The target is the AlpA family transcriptional regulator from Novosphingobium, of which the sequence here may be a single domain, and the binder is a 90-residue minibinder.

Target sequence: METIDKPWAGLPATGPLLRPKAAAEYLGCSVSAYYASAARGELPAFIKMGRGHFGSVAVPRPWLDAVIAARVNGGAI

Starting binder sequence: SYDKEFEMFYERLQKAKSKKEIMEVFEEMSRFFIRELAKLEKGRKYLKEVRKVYRLVKEVIKKRDFESAQKAAQTFLGYLYDVFDEVEKQ

Backbone model:
């Protein structure tokens, strides 16, 4: 279900920002696992914090909170 | 530094017009960066995990639509950048 797959969709990119290591730690997974899940669309892709396509990237903590909430509330069959 | 290569592959992924093109760029960038990572003494400890993520992303590219495939390949390129940044800090 598309809406369940992306509970962060429509949320503003605001609030505390977590760098890749911190984001993975927040979810209790490795950085590699985070990137794999993001590639599958199961976690938010990191957003750029500056100019250019690489360098500093982060994810808004509220986006991760939306994922956690969806998992807790939607942990049904 | 591999900044020029990262930017070149990013631009090629951005300009790709089909899943075939996405897969071609993905395979080329993966071969290049995995080979370069293997040359670095401090990079070799990351190879097992990098290859695991490579296989997972490859399956996404194969099985999903163009937009999802493009995003997955771009996500993997970002992952590779983070790995190389980590190696250089050591």
């Amino acid at each position: 279900m598309e809406t369940i797959d992306k509970p962060w969709a429509g949320l503003p990119a605001t609030g505390p920002l977590l760098r890749p290591k911190a984001a993975a730690e927040y979810l209790g997974c490795s950085v590699s696992a985070y990137y794999a899940s993001a590639a599958r669309g199961e976690l938010p892709a990191f957003i750029k914090m500056g100019r250019g396509h690489f360098g500093s990237v982060a994810v808004p903590r509220p986006w991760l909170d939306a994922v956690i909430a969806a998992r807790v509330n939607g942990g049904a069959i | 530094s591999y900044d020029k290569e990262f930017e070149m592959f990013y631009e090629r992924l951005q300009k790709a017009k089909s899943k075939k093109e996405i897969m071609e760029v993905f395979e080329e960038m993966s071969r290049f960066f995995i080979r370069e990572l293997a040359k670095l003494e401090k990079g070799r400890k990351y190879l097992k995990e990098v290859r695991k993520v490579y296989r997972l992303v490859k399956e996404v590219i194969k099985k999903r639509d163009f937009e999802s495939a493009q995003k997955a390949a771009q996500t993997f390129l970002g992952y590779l950048y983070d790995v190389f940044d980590e190696v250089e800090k050591q």

Every structure and every binding outcome described here is computed by a model; none has been measured.

The first variant carries the mutation Y10S in helix 1 of the binder. It ranks higher than the starting design and becomes the incumbent. Y10 packs on the target's H53 and F54, whereas S10 touches only F54. Around it, the binder's E7 loses its packing on H53 and F54, and Y79 loses a hydrogen bond to the target's S32. In exchange, the binder's Y81 gains hydrogen bonds to H53 and to the backbone of F54. One reading is that a smaller residue at 10 leaves room for Y81 to make these polar contacts.

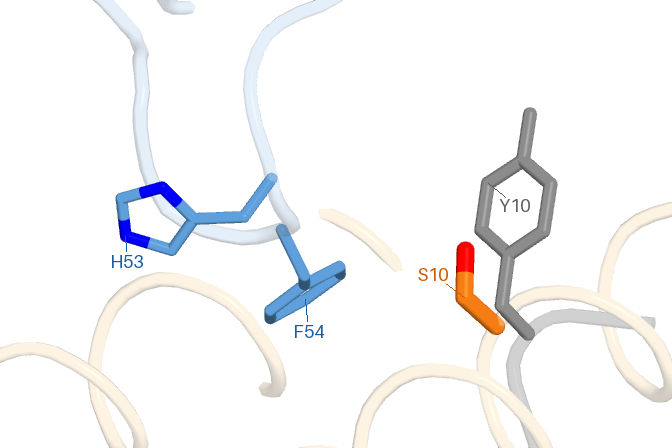
Close-up of Y10S beside the target's H53 and F54, with the old side chain in gray, the new one in orange and the target's residues in blue. Here and below, any dashes link polar atoms that lie close in one sampled model; some don't hold up in repeat predictions, and the text doesn't count them.

Next comes D3E, also in helix 1 of the binder. The predicted ranking is essentially unchanged, so the incumbent stays. D3 has no lasting contact with the target, and E3 only grazes the target's H53. Y81 no longer hydrogen-bonds to the backbone of F54 in this model. Both residues carry a negative charge and differ only in length, which probably explains why so little changes.

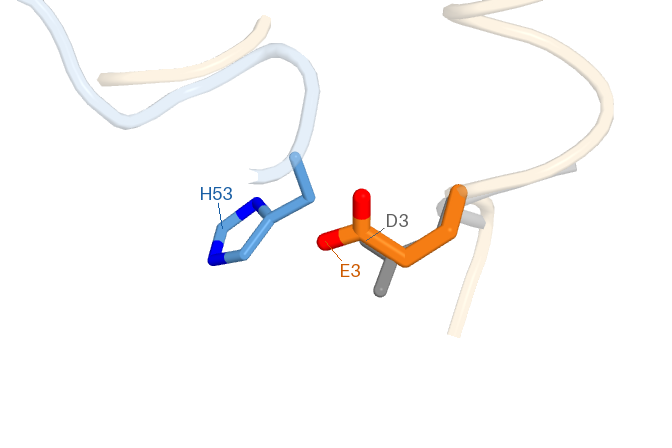
Close-up of D3E, with the target's H53.

In helix 3 of the binder, L56N replaces a nonpolar side chain with a polar amide. This variant ranks far lower, and the incumbent is kept. L56 makes only light contact with the target's A36 and R40, and with N56 the model no longer settles on a reliable bound arrangement. The likely cause is the loss of a nonpolar side chain, though such light contacts do not by themselves account for so large a drop.

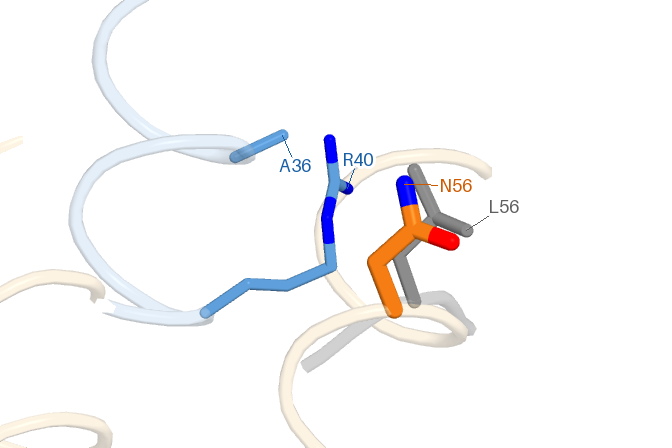
Close-up of L56N, with the target's A36 and R40.

Y79W exchanges one aromatic residue for a larger one in helix 4 of the binder. It is predicted to impair binding severely, and the incumbent does not change. Y79 packs on the target's S32 and Y35; W79 leaves the complex without a dependable predicted pose. Since the ring is aromatic in both cases, the extra size or the missing hydroxyl is the more likely problem.

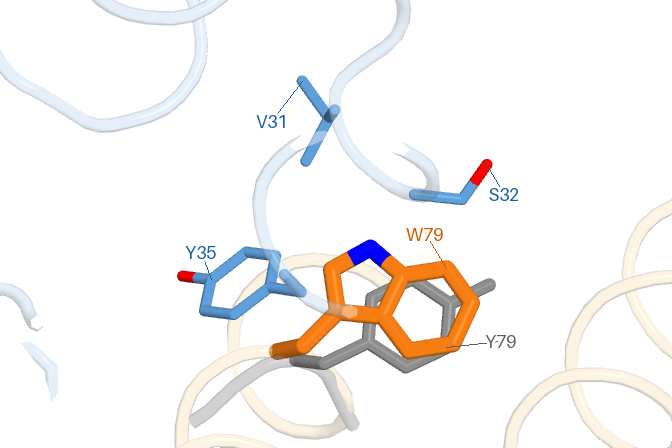
Close-up of Y79W laid onto the earlier design's pose, with the target's V31, S32 and Y35.

The mutation D82S lies further along the same binder helix. This variant ranks higher and is the new incumbent, now carrying both S10 and S82. D82 packs on the target's P20 and Y35 and hydrogen-bonds to Y35; S82 keeps only the packing on Y35. The binder's Y81 also loses its hydrogen bond to the backbone of F54. The gain therefore comes despite fewer listed contacts. Removing a negative charge from beside an aromatic residue may be what helps, but the contacts do not show it.

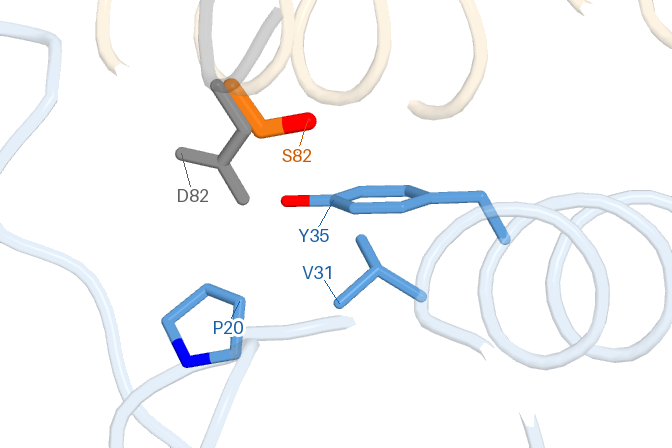
Close-up of D82S, with the target's P20, V31 and Y35.

D3E is then made again, this time on the incumbent with S82. Once more it ranks about level, and the incumbent stands. D3 has no steady partner on the target, while E3 brushes H53 and F54. A slightly longer acid seems to add too little contact to matter in either background.

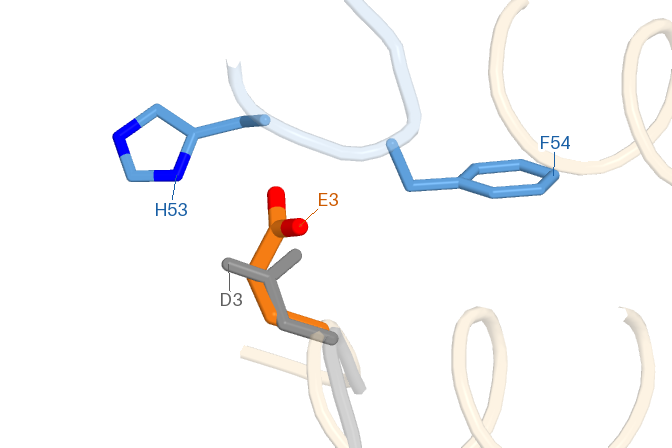
Close-up of D3E, with the target's H53 and F54.

Y79R puts a positive charge at binder position 79. It ranks far lower, leaving the incumbent in place. The packing of Y79 on the target's S32 and Y35 gives way to a model with no trustworthy placement of the binder. Arginine is long and charged and has no aromatic ring, so it is probably a poor substitute on this surface.

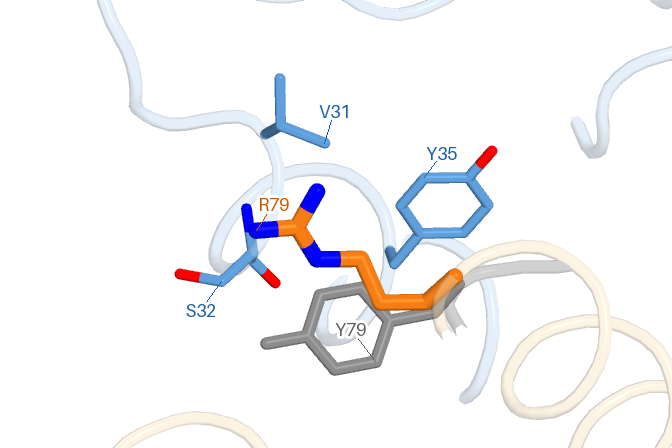
Close-up of Y79R laid onto the earlier design's pose, with the target's V31, S32 and Y35.

Y81M changes another helix 4 tyrosine of the binder, this time to a flexible nonpolar residue. Binding is predicted to be much impaired, and the incumbent is retained. Y81 packs on the target's F54 and G55; M81 still reaches F54 but not G55. The binder's nearby L77 loses its packing on F54 as well. Methionine has neither the ring nor the hydroxyl of tyrosine, and losing one or both probably weakens this patch.

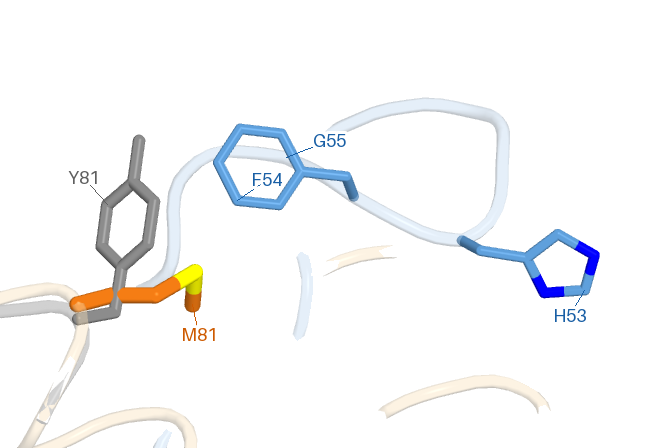
Close-up of Y81M, with the target's H53, F54 and G55.

With Y79Q, binder position 79 becomes polar but uncharged. The variant ranks far lower, and the incumbent holds. Again the contacts of Y79 with the target's S32 and Y35 are replaced by an uncertain pose. Glutamine can still form hydrogen bonds, so polarity alone does not seem to be enough here; the missing ring is a plausible reason.

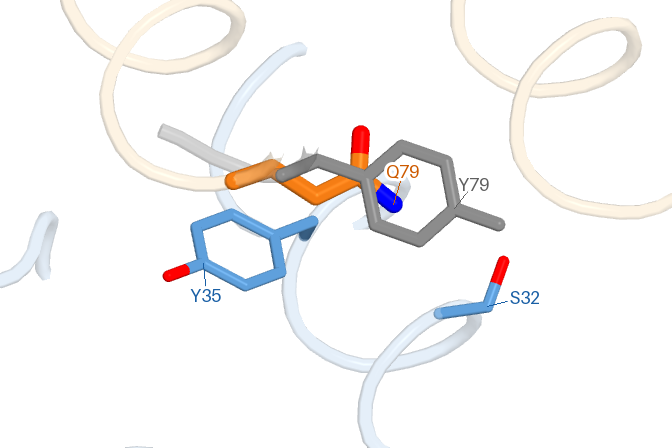
Close-up of Y79Q, with the target's S32 and Y35.

E49R reverses the charge at a position in helix 3 of the binder. It ranks lower, so the incumbent is unchanged. E49 packs on the target's S32 and hydrogen-bonds to it, while R49 makes only faint contact there. The lost hydrogen bond is the simplest explanation.

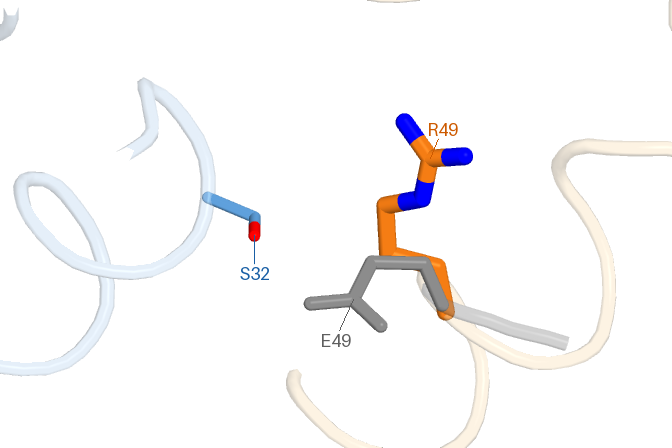
Close-up of E49R, with the target's S32.

G78I adds a branched nonpolar side chain to helix 4 of the binder. This variant, too, ranks lower and is not carried forward. G78 lies close to the target's Y35 with hardly any contact, whereas I78 packs on both Y35 and V57 of the target. More contact thus accompanies a worse prediction. The added bulk may crowd the interface, although the contacts alone cannot confirm that.

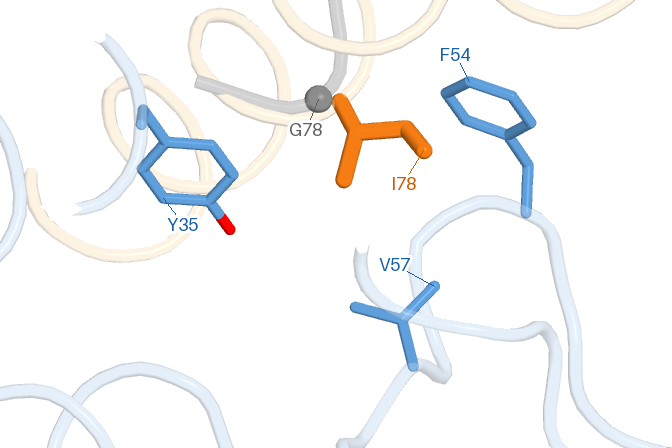
Close-up of G78I, with the target's Y35, F54 and V57.

E49A trims the binder's glutamate to a methyl group. The variant is predicted to impair binding, and the incumbent remains. The hydrogen bond to the target's S32 disappears, along with most of the packing on it. Alanine brings no opposing charge, so its result suggests that losing the glutamate's own interaction is costly in itself.

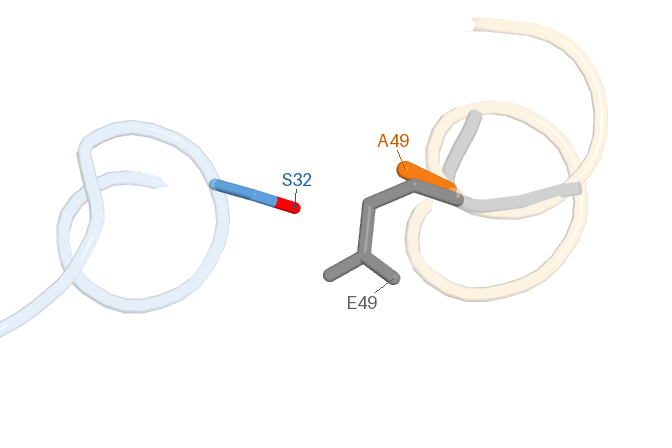
Close-up of E49A, with the target's S32.

S10D returns to helix 1 of the binder and introduces a negative charge. It ranks about the same as the incumbent, which is kept. Both S10 and D10 pack on the target's F54. Both are also fairly small and polar, which may be why the exchange is nearly neutral.

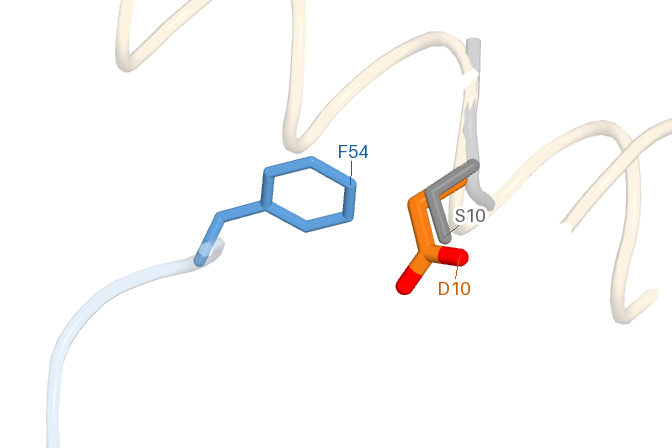
Close-up of S10D, with the target's F54.

S10L tries a larger, nonpolar side chain at the same binder position. It ranks lower, and the incumbent stays. L10 packs on the target's F54 just as S10 does, so the listed contacts do not explain the decline. Greater bulk is a possible reason, in keeping with the lower rank of the original Y10.

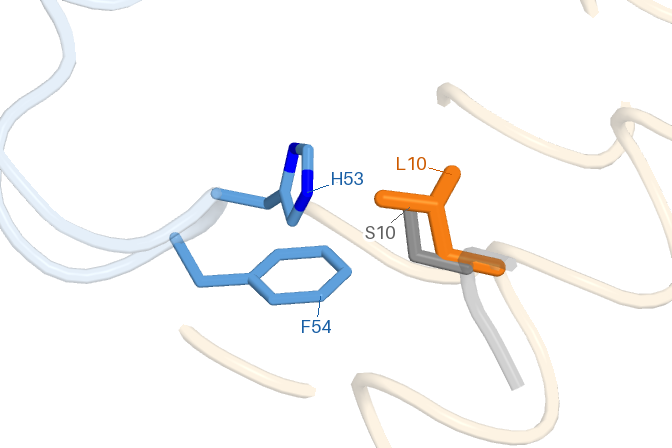
Close-up of S10L, with the target's H53 and F54.

Y79L gives binder position 79 a nonpolar side chain without a ring. The variant ranks far lower, and the incumbent is not replaced. L79 still packs on the target's S32 and Y35, and the binder's V53 even gains packing on A36, while S82 loses its contact with Y35. Keeping the same neighbors is evidently not sufficient in the model; leucine lacks both the ring and the hydroxyl of tyrosine.

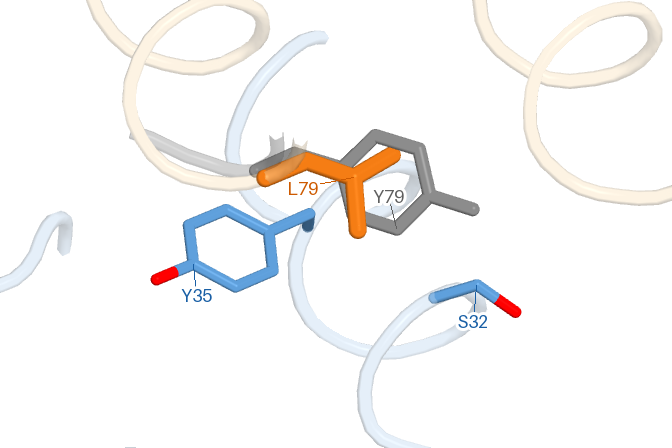
Close-up of Y79L, with the target's S32 and Y35.

R64G removes a whole side chain from a loop of the binder. The ranking barely moves, and the incumbent is retained. R64 hydrogen-bonds to the backbone of the target's R40, and G64 has no steady contact at all. That hydrogen bond therefore appears to contribute little to predicted binding, perhaps because two positively charged arginines sit close together.

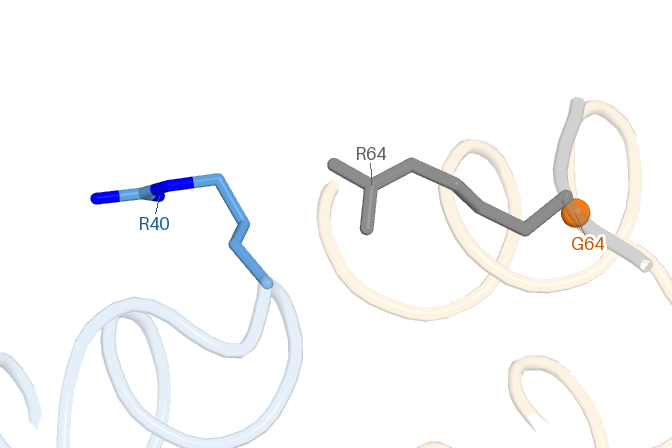
Close-up of R64G, with the target's R40.

R64I places a nonpolar side chain in the same loop. It ranks lower, and the incumbent stands. I64, like G64, has no lasting contact with the target, while the binder's V57 gains packing on A39. Because glycine is tolerated, the lost hydrogen bond is an unlikely culprit; a nonpolar side chain without a partner is a more plausible one.

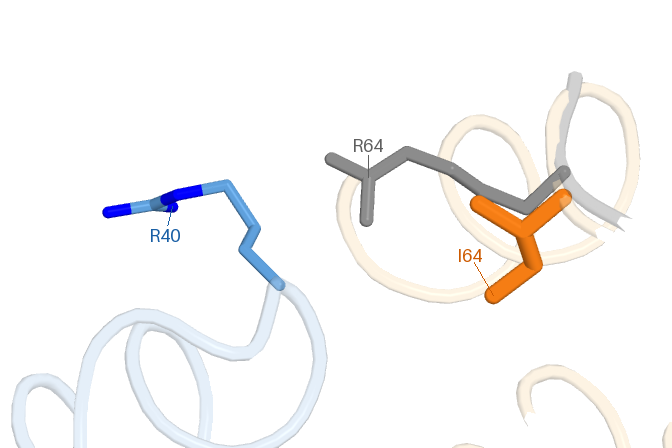
Close-up of R64I, with the target's R40.

E49Y swaps the binder's glutamate for a bulky aromatic residue. It is predicted to impair binding badly, and the incumbent is kept. Y49 barely meets the target's S32, and the hydrogen bond made by E49 is gone. Added bulk may compound that loss, since this variant falls further than those with alanine or arginine.

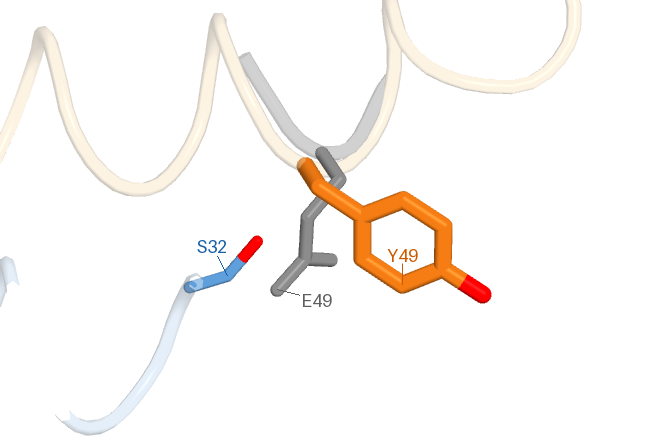
Close-up of E49Y, with the target's S32.

The best design overall is the incumbent carrying Y10S and D82S. It ranks far higher than the starting design, and its predicted interface is confident.

Final binder sequence: SYDKEFEMFSERLQKAKSKKEIMEVFEEMSRFFIRELAKLEKGRKYLKEVRKVYRLVKEVIKKRDFESAQKAAQTFLGYLYSVFDEVEKQ

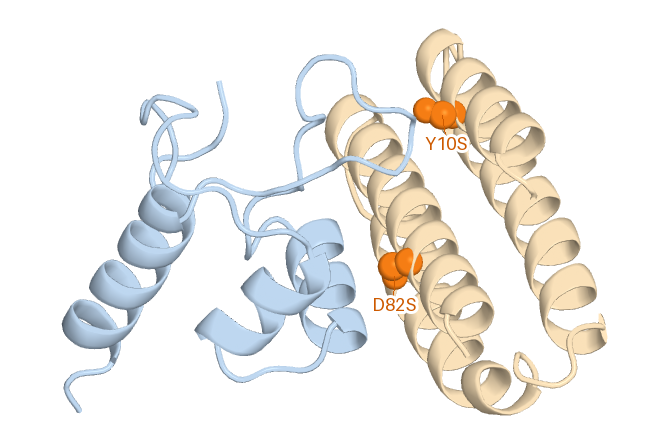
The whole final complex, with the target in pale blue, the binder in pale orange, and the side chains that differ from the start as orange spheres.

For this target, the predictions favor a binder that keeps Y79 against S32 and Y35: tryptophan, arginine, glutamine and leucine all rank far lower there, so neither a ring, polarity nor nonpolar contact suffices alone. They also favor Y81 against F54 and G55, where methionine does poorly, and L56 near A36 and R40, where asparagine does. Position 49 wants an acid that can hydrogen-bond to S32. Position 10, facing F54, suits a small polar residue better than tyrosine or leucine, and serine is preferred to aspartate at 82, beside Y35. Positions 3 and 64 look more forgiving, although isoleucine at 64 is best avoided, as is added bulk at G78. Contact alone is a poor guide: I78 gains it and L79 largely keeps it, yet both rank lower.